The target is an AraC family transcriptional regulator from Cyanophyceae, possibly just one domain of it.

Target sequence: MEQNLSLEELTTIAQMSPHHFSRLFKQSTGLSPHQYVIRCRVERAKQLLLKGEMTIAEVAATVGFYDQSHFAHYFRRLMGVTPKALLK

Starting nanobody, numbered sequentially along the chain: DVQLQESGGGLVQAGGSLRLSCAASGSIHDFFVIGWWRQAPGKEREFVARITSGGSTLLADSVKGRFTISIDSAENTLALQMNRLKPEDTAVYYCFALADDDYWGQGTQVTVSS

Predicted starting complex, target first:
Amino acid sequence: MEQNLSLEELTTIAQMSPHHFSRLFKQSTGLSPHQYVIRCRVERAKQLLLKGEMTIAEVAATVGFYDQSHFAHYFRRLMGVTPKALLK
Amino acid sequence: DVQLQESGGGLVQAGGSLRLSCAASGSIHDFFVIGWWRQAPGKEREFVARITSGGSTLLADSVKGRFTISIDSAENTLALQMNRLKPEDTAVYYCFALADDDYWGQGTQVTVSS
């Protein structure tokens, strides 16, 4: 799930409307496609941070967040700590 | 607009148990994240536990093995079962939900006496 496929790209591949795909996806996974991607990005980001080979900014960009603030927002809510606090 | 209301706080002796509940005004399954944070006097608010809408749970290391987080779908409530309570667990406990924005409850006091 490290790929940054948009909803439009996925629905084009599946040849269905974005609303129809999102509904089926949520029925199957319990998450919207957007929420699923965010969770996968944060989970991978945790692994990269714990390896200690990259800065927080590099990790955020690598997993597909637009900026570090957006990354830190979701990371804290999903992981319970900020990215900085995880490395303490 | 989402409203969260905690209940179940109180005074308990060390080693005891408490169960917190959080009632939500919208469907609890529509939140990306729903969970519990706590704030002890003089400290920053800290993570306790959360569930994602996909059912994945996470607990803070300090409460693993003692606390259990769950959703009652029929009652549309989030619960925190707290066992083997310690004085260090004394805090105001807040229900938290993430959807389009962050939503917080008003908090419920938990006091653990030695």

All structures and outcomes here are computational predictions, and none has been tested experimentally.

The first candidate changes the binder's Asp102 to Leu, in CDR3, and the predicted interaction weakens. Asp102 forms a salt bridge with the target's Arg77, whereas the Leu variant cannot be placed on the target with confidence. Leucine has a similar shape but no charge, so the missing ion pair is the likely cause. The parent sequence, meaning the best design so far, stays as it is.

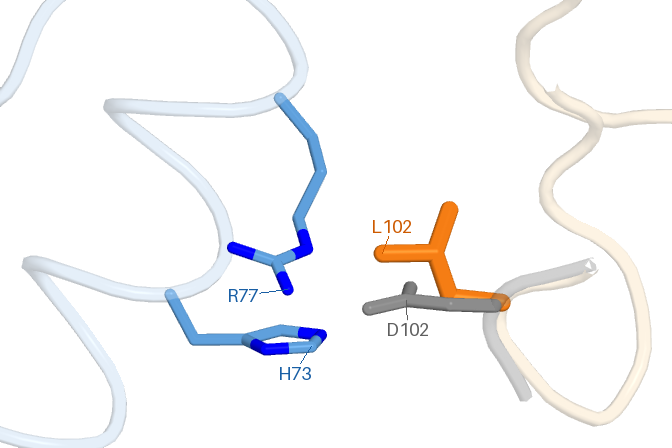
Asp102 to Leu, laid onto the parent's pose near the target's His73 and Arg77, with the old side chain gray, the new one orange and target residues blue. In every panel, a dashed line is a polar contact in that particular model; a bond that most other predictions lack is treated as absent in the text.

Next come Ser53 to Asp and Gly54 to Val in CDR2, together with Leu98 to Tyr in CDR3. Predicted affinity falls, and the edits are dropped. In the parent, Ser53 hydrogen bonds to the backbone of the target's Gly30, Gly54 grazes Thr29, Gly30 and Leu31, and Leu98 rests against Tyr74 and Arg77. The variant has no reliable pose, and this candidate cannot tell us which edit is responsible.

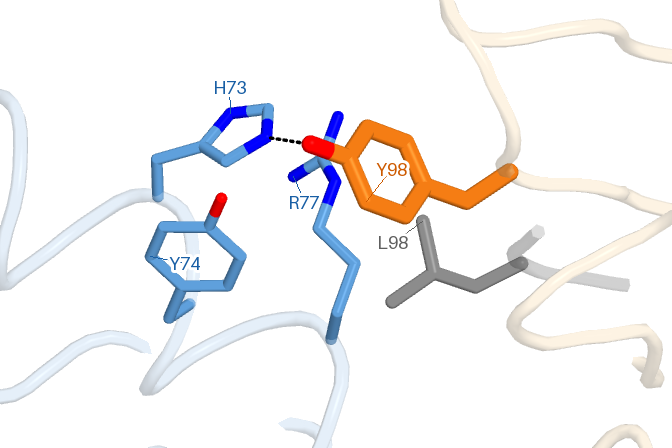
Leu98 to Tyr, with the target's His73, Tyr74 and Arg77.

Phe32 to Trp, in CDR1, weakens the modelled affinity and is discarded. Phe32 nestles among the target's Leu31, Gln35, Ile38, Tyr74 and Leu78, a largely hydrophobic patch. With Trp, the binder finds no convincing position. Both side chains are aromatic, so I suspect the larger indole is a poor fit for a space that suits a phenyl ring.

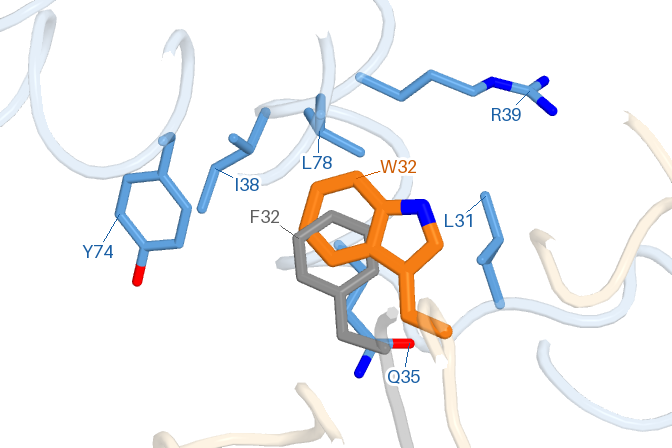
Phe32 to Trp, with the target's Leu31, Gln35, Ile38, Arg39, Tyr74 and Leu78.

With Val33 to Gln in CDR1, plus Arg50 to Leu and Gly54 to Ser in CDR2, the binder is predicted to hold the target less firmly. Val33 lies against the target's Leu78, and Arg50 hydrogen bonds to that residue's backbone, which a leucine side chain cannot do. Gly54 makes only glancing contact. The new pose is too uncertain to apportion blame, and the parent is kept.

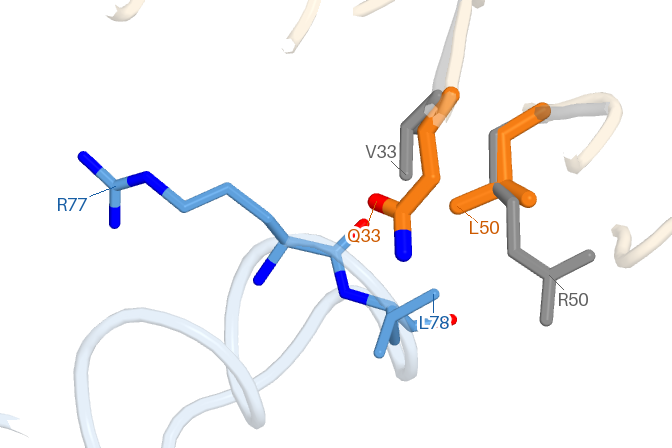
Val33 to Gln and Arg50 to Leu, laid onto the parent's pose near the target's Arg77 and Leu78.

The following candidate takes Val33 to Gln alone, and the predicted interaction is again undermined. Valine's contact with the target's Leu78 gives way to an unsettled pose, probably because a polar amide is a poor partner for leucine. This edit, also dropped, could by itself account for the previous result, which therefore says little about binder positions 50 and 54.

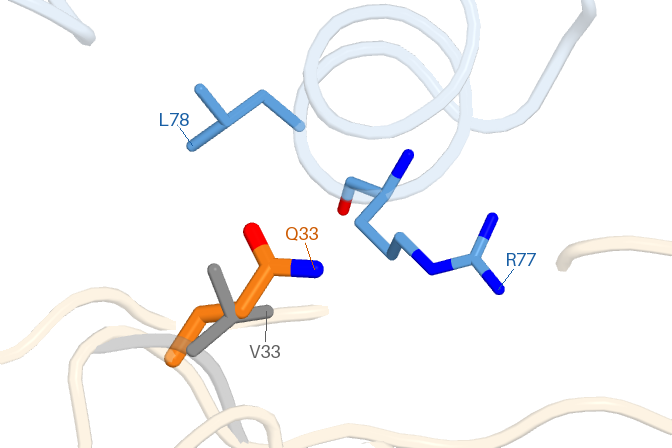
Val33 to Gln, laid onto the parent's pose beside the target's Arg77 and Leu78.

For Ser56 to Asp, in CDR2, predicted affinity improves. Neither Ser nor Asp keeps a steady contact with the target here, and the salt bridge between the binder's Asp30 and the target's Lys26 is actually lost, so the contacts do not explain the gain. This candidate becomes the parent sequence.

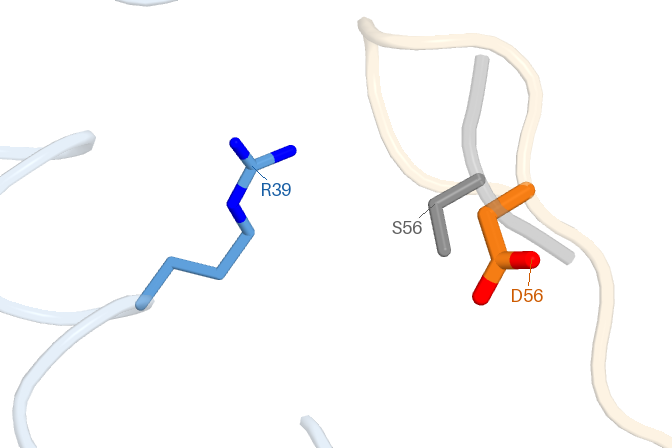
Ser56 to Asp, with the target's Arg39.

Asp102 to Tyr, back in CDR3, sharply weakens the predicted affinity and is rejected. The salt bridge to the target's Arg77 is again removed, and no dependable pose remains. An aromatic ring can stack against arginine, but neither Tyr nor Leu seems able to replace the carboxylate, which suggests that charge is what matters here.

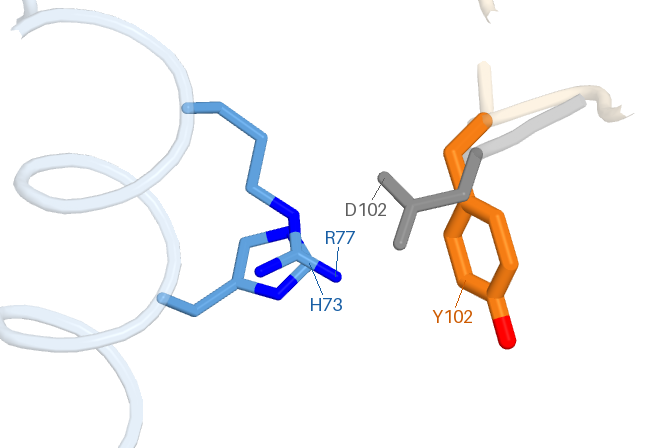
Asp102 to Tyr, overlaid on the parent's pose near the target's His73 and Arg77.

With Leu98 to Pro, the binder is expected to grip the target far less firmly. Leu98 covers the target's Tyr74 and Arg77, while the Pro variant has no trustworthy placement. Proline has less reach, lacks a backbone NH and restricts the chain, so it may both remove packing and distort CDR3. The parent keeps its leucine.

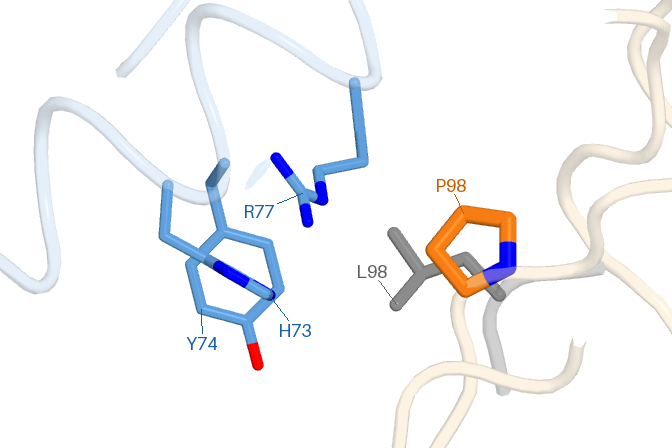
Leu98 to Pro, overlaid on the parent's pose beside the target's His73, Tyr74 and Arg77.

Changing Thr52 to Phe, in CDR2, greatly reinforces the predicted interaction. Threonine only brushes the target's Leu78, but phenylalanine packs against both Leu78 and Arg39. The binder's Asp56 now also leans on Arg39 and forms a salt bridge with it. My reading is that the ring fills an underused space and helps position the arginine for the aspartate. This is the new parent sequence, carrying Phe52 and Asp56.

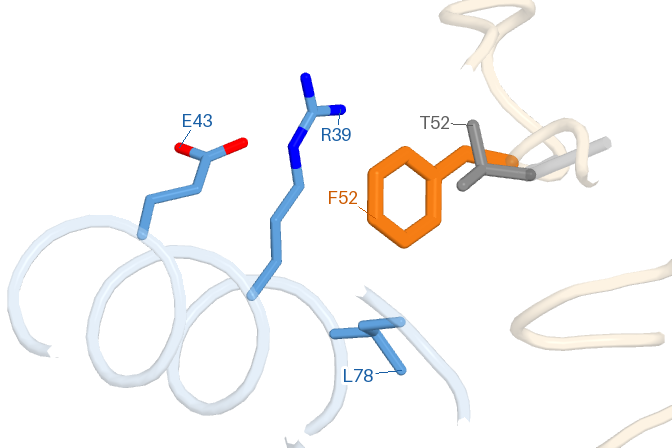
Thr52 to Phe, with the target's Arg39, Glu43 and Leu78.

For His29 to Gln, in CDR1, computed affinity is about the same. Both residues make a backbone hydrogen bond to the target's Lys26, and a main-chain contact would be expected to survive a change of side chain. The edit is not carried forward.

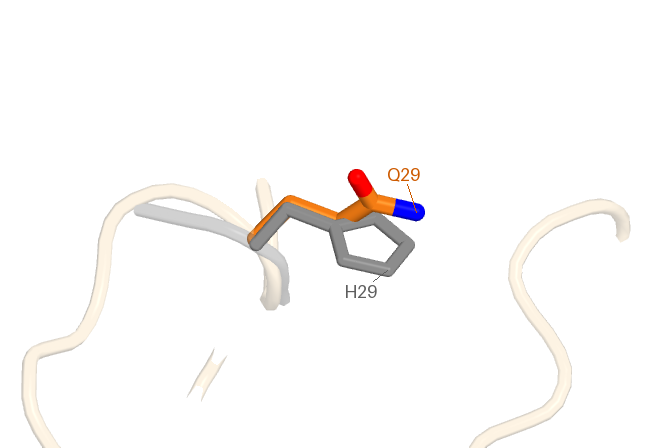
His29 to Gln, with no target residue close enough to be drawn.

Leu58 to Ile, in CDR2, lowers the predicted affinity. Both isomers pack against the target's Met79, so the contacts alone do not account for the loss. Branching closer to the backbone may give a less comfortable fit, but that is conjecture. Leu58 stays.

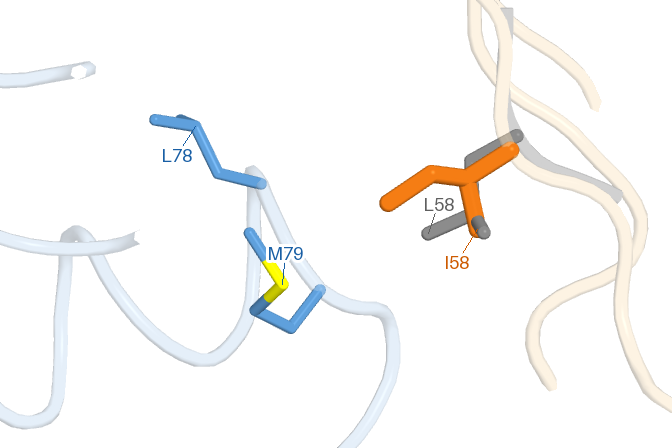
Leu58 to Ile, with the target's Leu78 and Met79.

With His29 to Ser and Val33 to Leu in CDR1, and Ser53 to Ala in CDR2, the binder is predicted to hold the target more firmly. Ser29 keeps the backbone hydrogen bond to the target's Lys26, and Leu33 sits against Leu78 as valine did. Ala53 gives up the hydrogen bond to Gly30 and only skims Gly30 and Leu31. A larger hydrophobe at position 33 is a plausible contributor, consistent with the poor showing of Gln, but no edit is tested separately. All three enter the parent sequence.

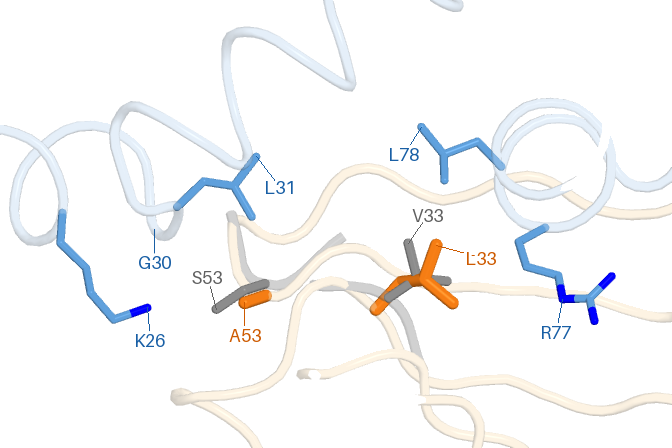
Val33 to Leu and Ser53 to Ala, with the target's Lys26, Gly30, Leu31, Arg77 and Leu78.

Changing Asp101 to Glu, in CDR3, leaves the predicted interaction essentially undisturbed. Unlike neighbouring Asp102, neither side chain engages the target consistently, so lengthening the acid presumably has little to affect. The parent is unchanged.

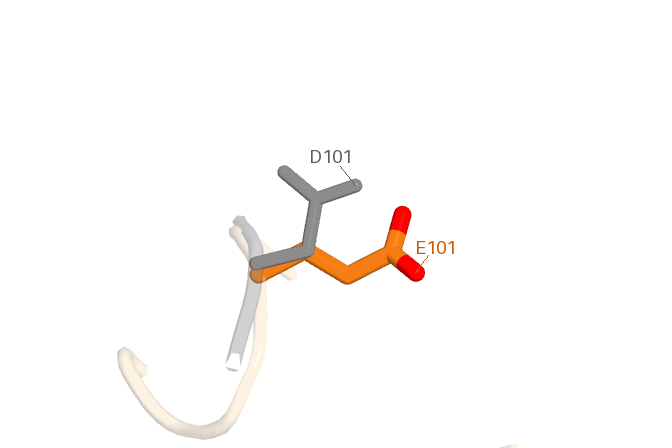
Asp101 to Glu, with no target residue near enough to be shown.

Another candidate combines Phe52 to Asp and Leu58 to Phe in CDR2 with Phe96 to Glu in CDR3. Predicted affinity drops steeply. In the parent, Phe52 packs against the target's Arg39 and Leu78, Leu58 against Met79, and Phe96 against Arg77, whereas the variant has no credible pose. Acids might seem natural partners for those arginines, but they come at the cost of aromatic packing. Losing Phe52 is a reasonable suspect, given its earlier effect, though the edits cannot be separated. None is kept.

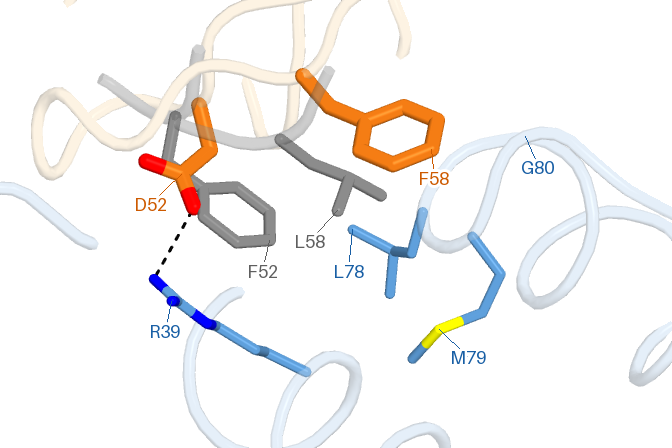
Leu58 to Phe and Phe52 to Asp, with the target's Arg39, Leu78, Met79 and Gly80.

Phe96 to His leaves the modelled affinity much as it is. The smaller, more polar ring makes only light contact with the target's Arg77, where phenylalanine packs against it. Meanwhile, the binder's framework Arg45 gains a backbone hydrogen bond to the target's Arg76, which may compensate. The parent retains Phe96.

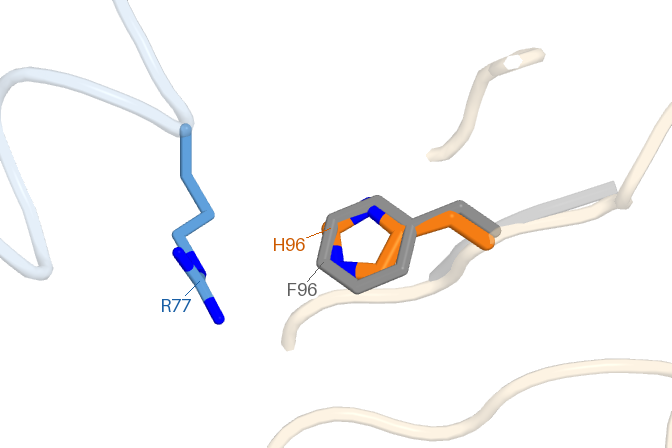
Phe96 to His, with the target's Arg77.

With Leu98 to Tyr, now on its own, the binder is predicted to hold the target about as firmly. Tyrosine preserves the packing on the target's Tyr74 and Arg77 and adds a hydrogen bond to His73. However, the binder's Phe32 loses its contact with Tyr74, and its Asp56 comes close to the target's like-charged Glu43, so gains and losses may cancel. The edit is not adopted. Its tolerance here hints that the CDR2 edits were the trouble in the earlier combination, although the parent has changed since then.

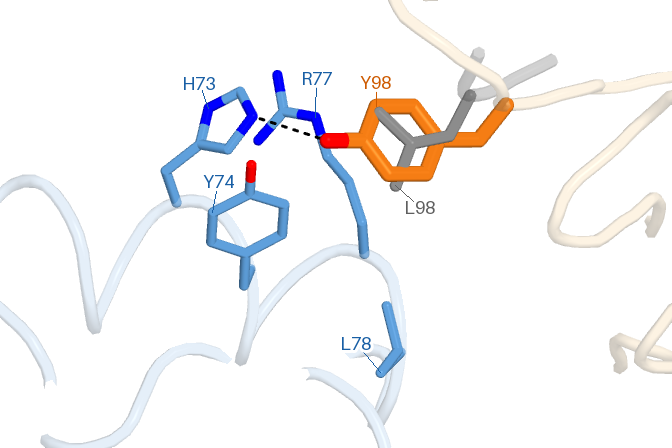
Leu98 to Tyr, with the target's His73, Tyr74, Arg77 and Leu78.

The best design overall carries His29 to Ser, Val33 to Leu, Thr52 to Phe, Ser53 to Ala and Ser56 to Asp. It is predicted to bind far better than the starting nanobody, with moderate confidence in the modelled interface.

Final sequence: DVQLQESGGGLVQAGGSLRLSCAASGSISDFFLIGWWRQAPGKEREFVARIFAGGDTLLADSVKGRFTISIDSAENTLALQMNRLKPEDTAVYYCFALADDDYWGQGTQVTVSS

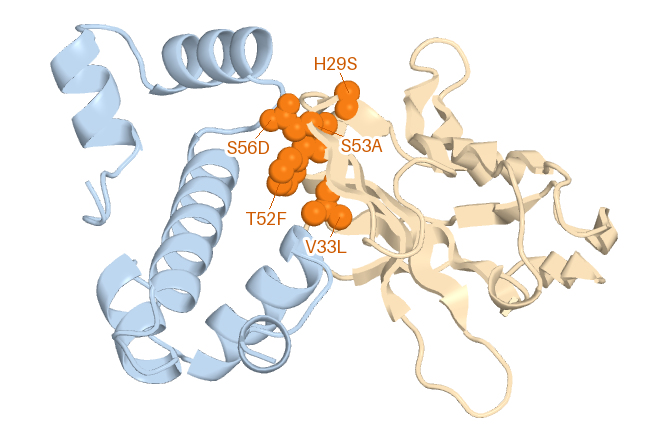
The whole final complex, with the target pale blue, the binder pale orange and side chains that differ from the start as orange spheres.

The predictions favor a binder that surrounds the target's Leu78 with hydrophobic side chains and pairs Arg39 and Arg77 with acids. On the binder, that means Phe32 in the patch between Leu31 and Leu78, an aliphatic residue such as Leu at 33, and Phe52 against both Leu78 and Arg39. Asp56 pairs with Arg39 once Phe52 is present, and Asp102 pairs with Arg77. Leu58 suits Met79, and position 98 takes Leu or Tyr against Tyr74 and Arg77.

The binder's Arg50 hydrogen bonds to the Leu78 backbone, and its framework Trp37 and Phe47 rest on Arg76 and Gly80, though none of these is tested alone. There is more freedom at binder positions 29 and 101, and 96 tolerates His. The predictions argue against removing the charge at 102, enlarging Phe32 to Trp, or placing Gln at 33, Ile at 58 or Pro at 98. They also disfavor trading Phe52 and Phe96 for acids, although that is seen only in combination with Phe58.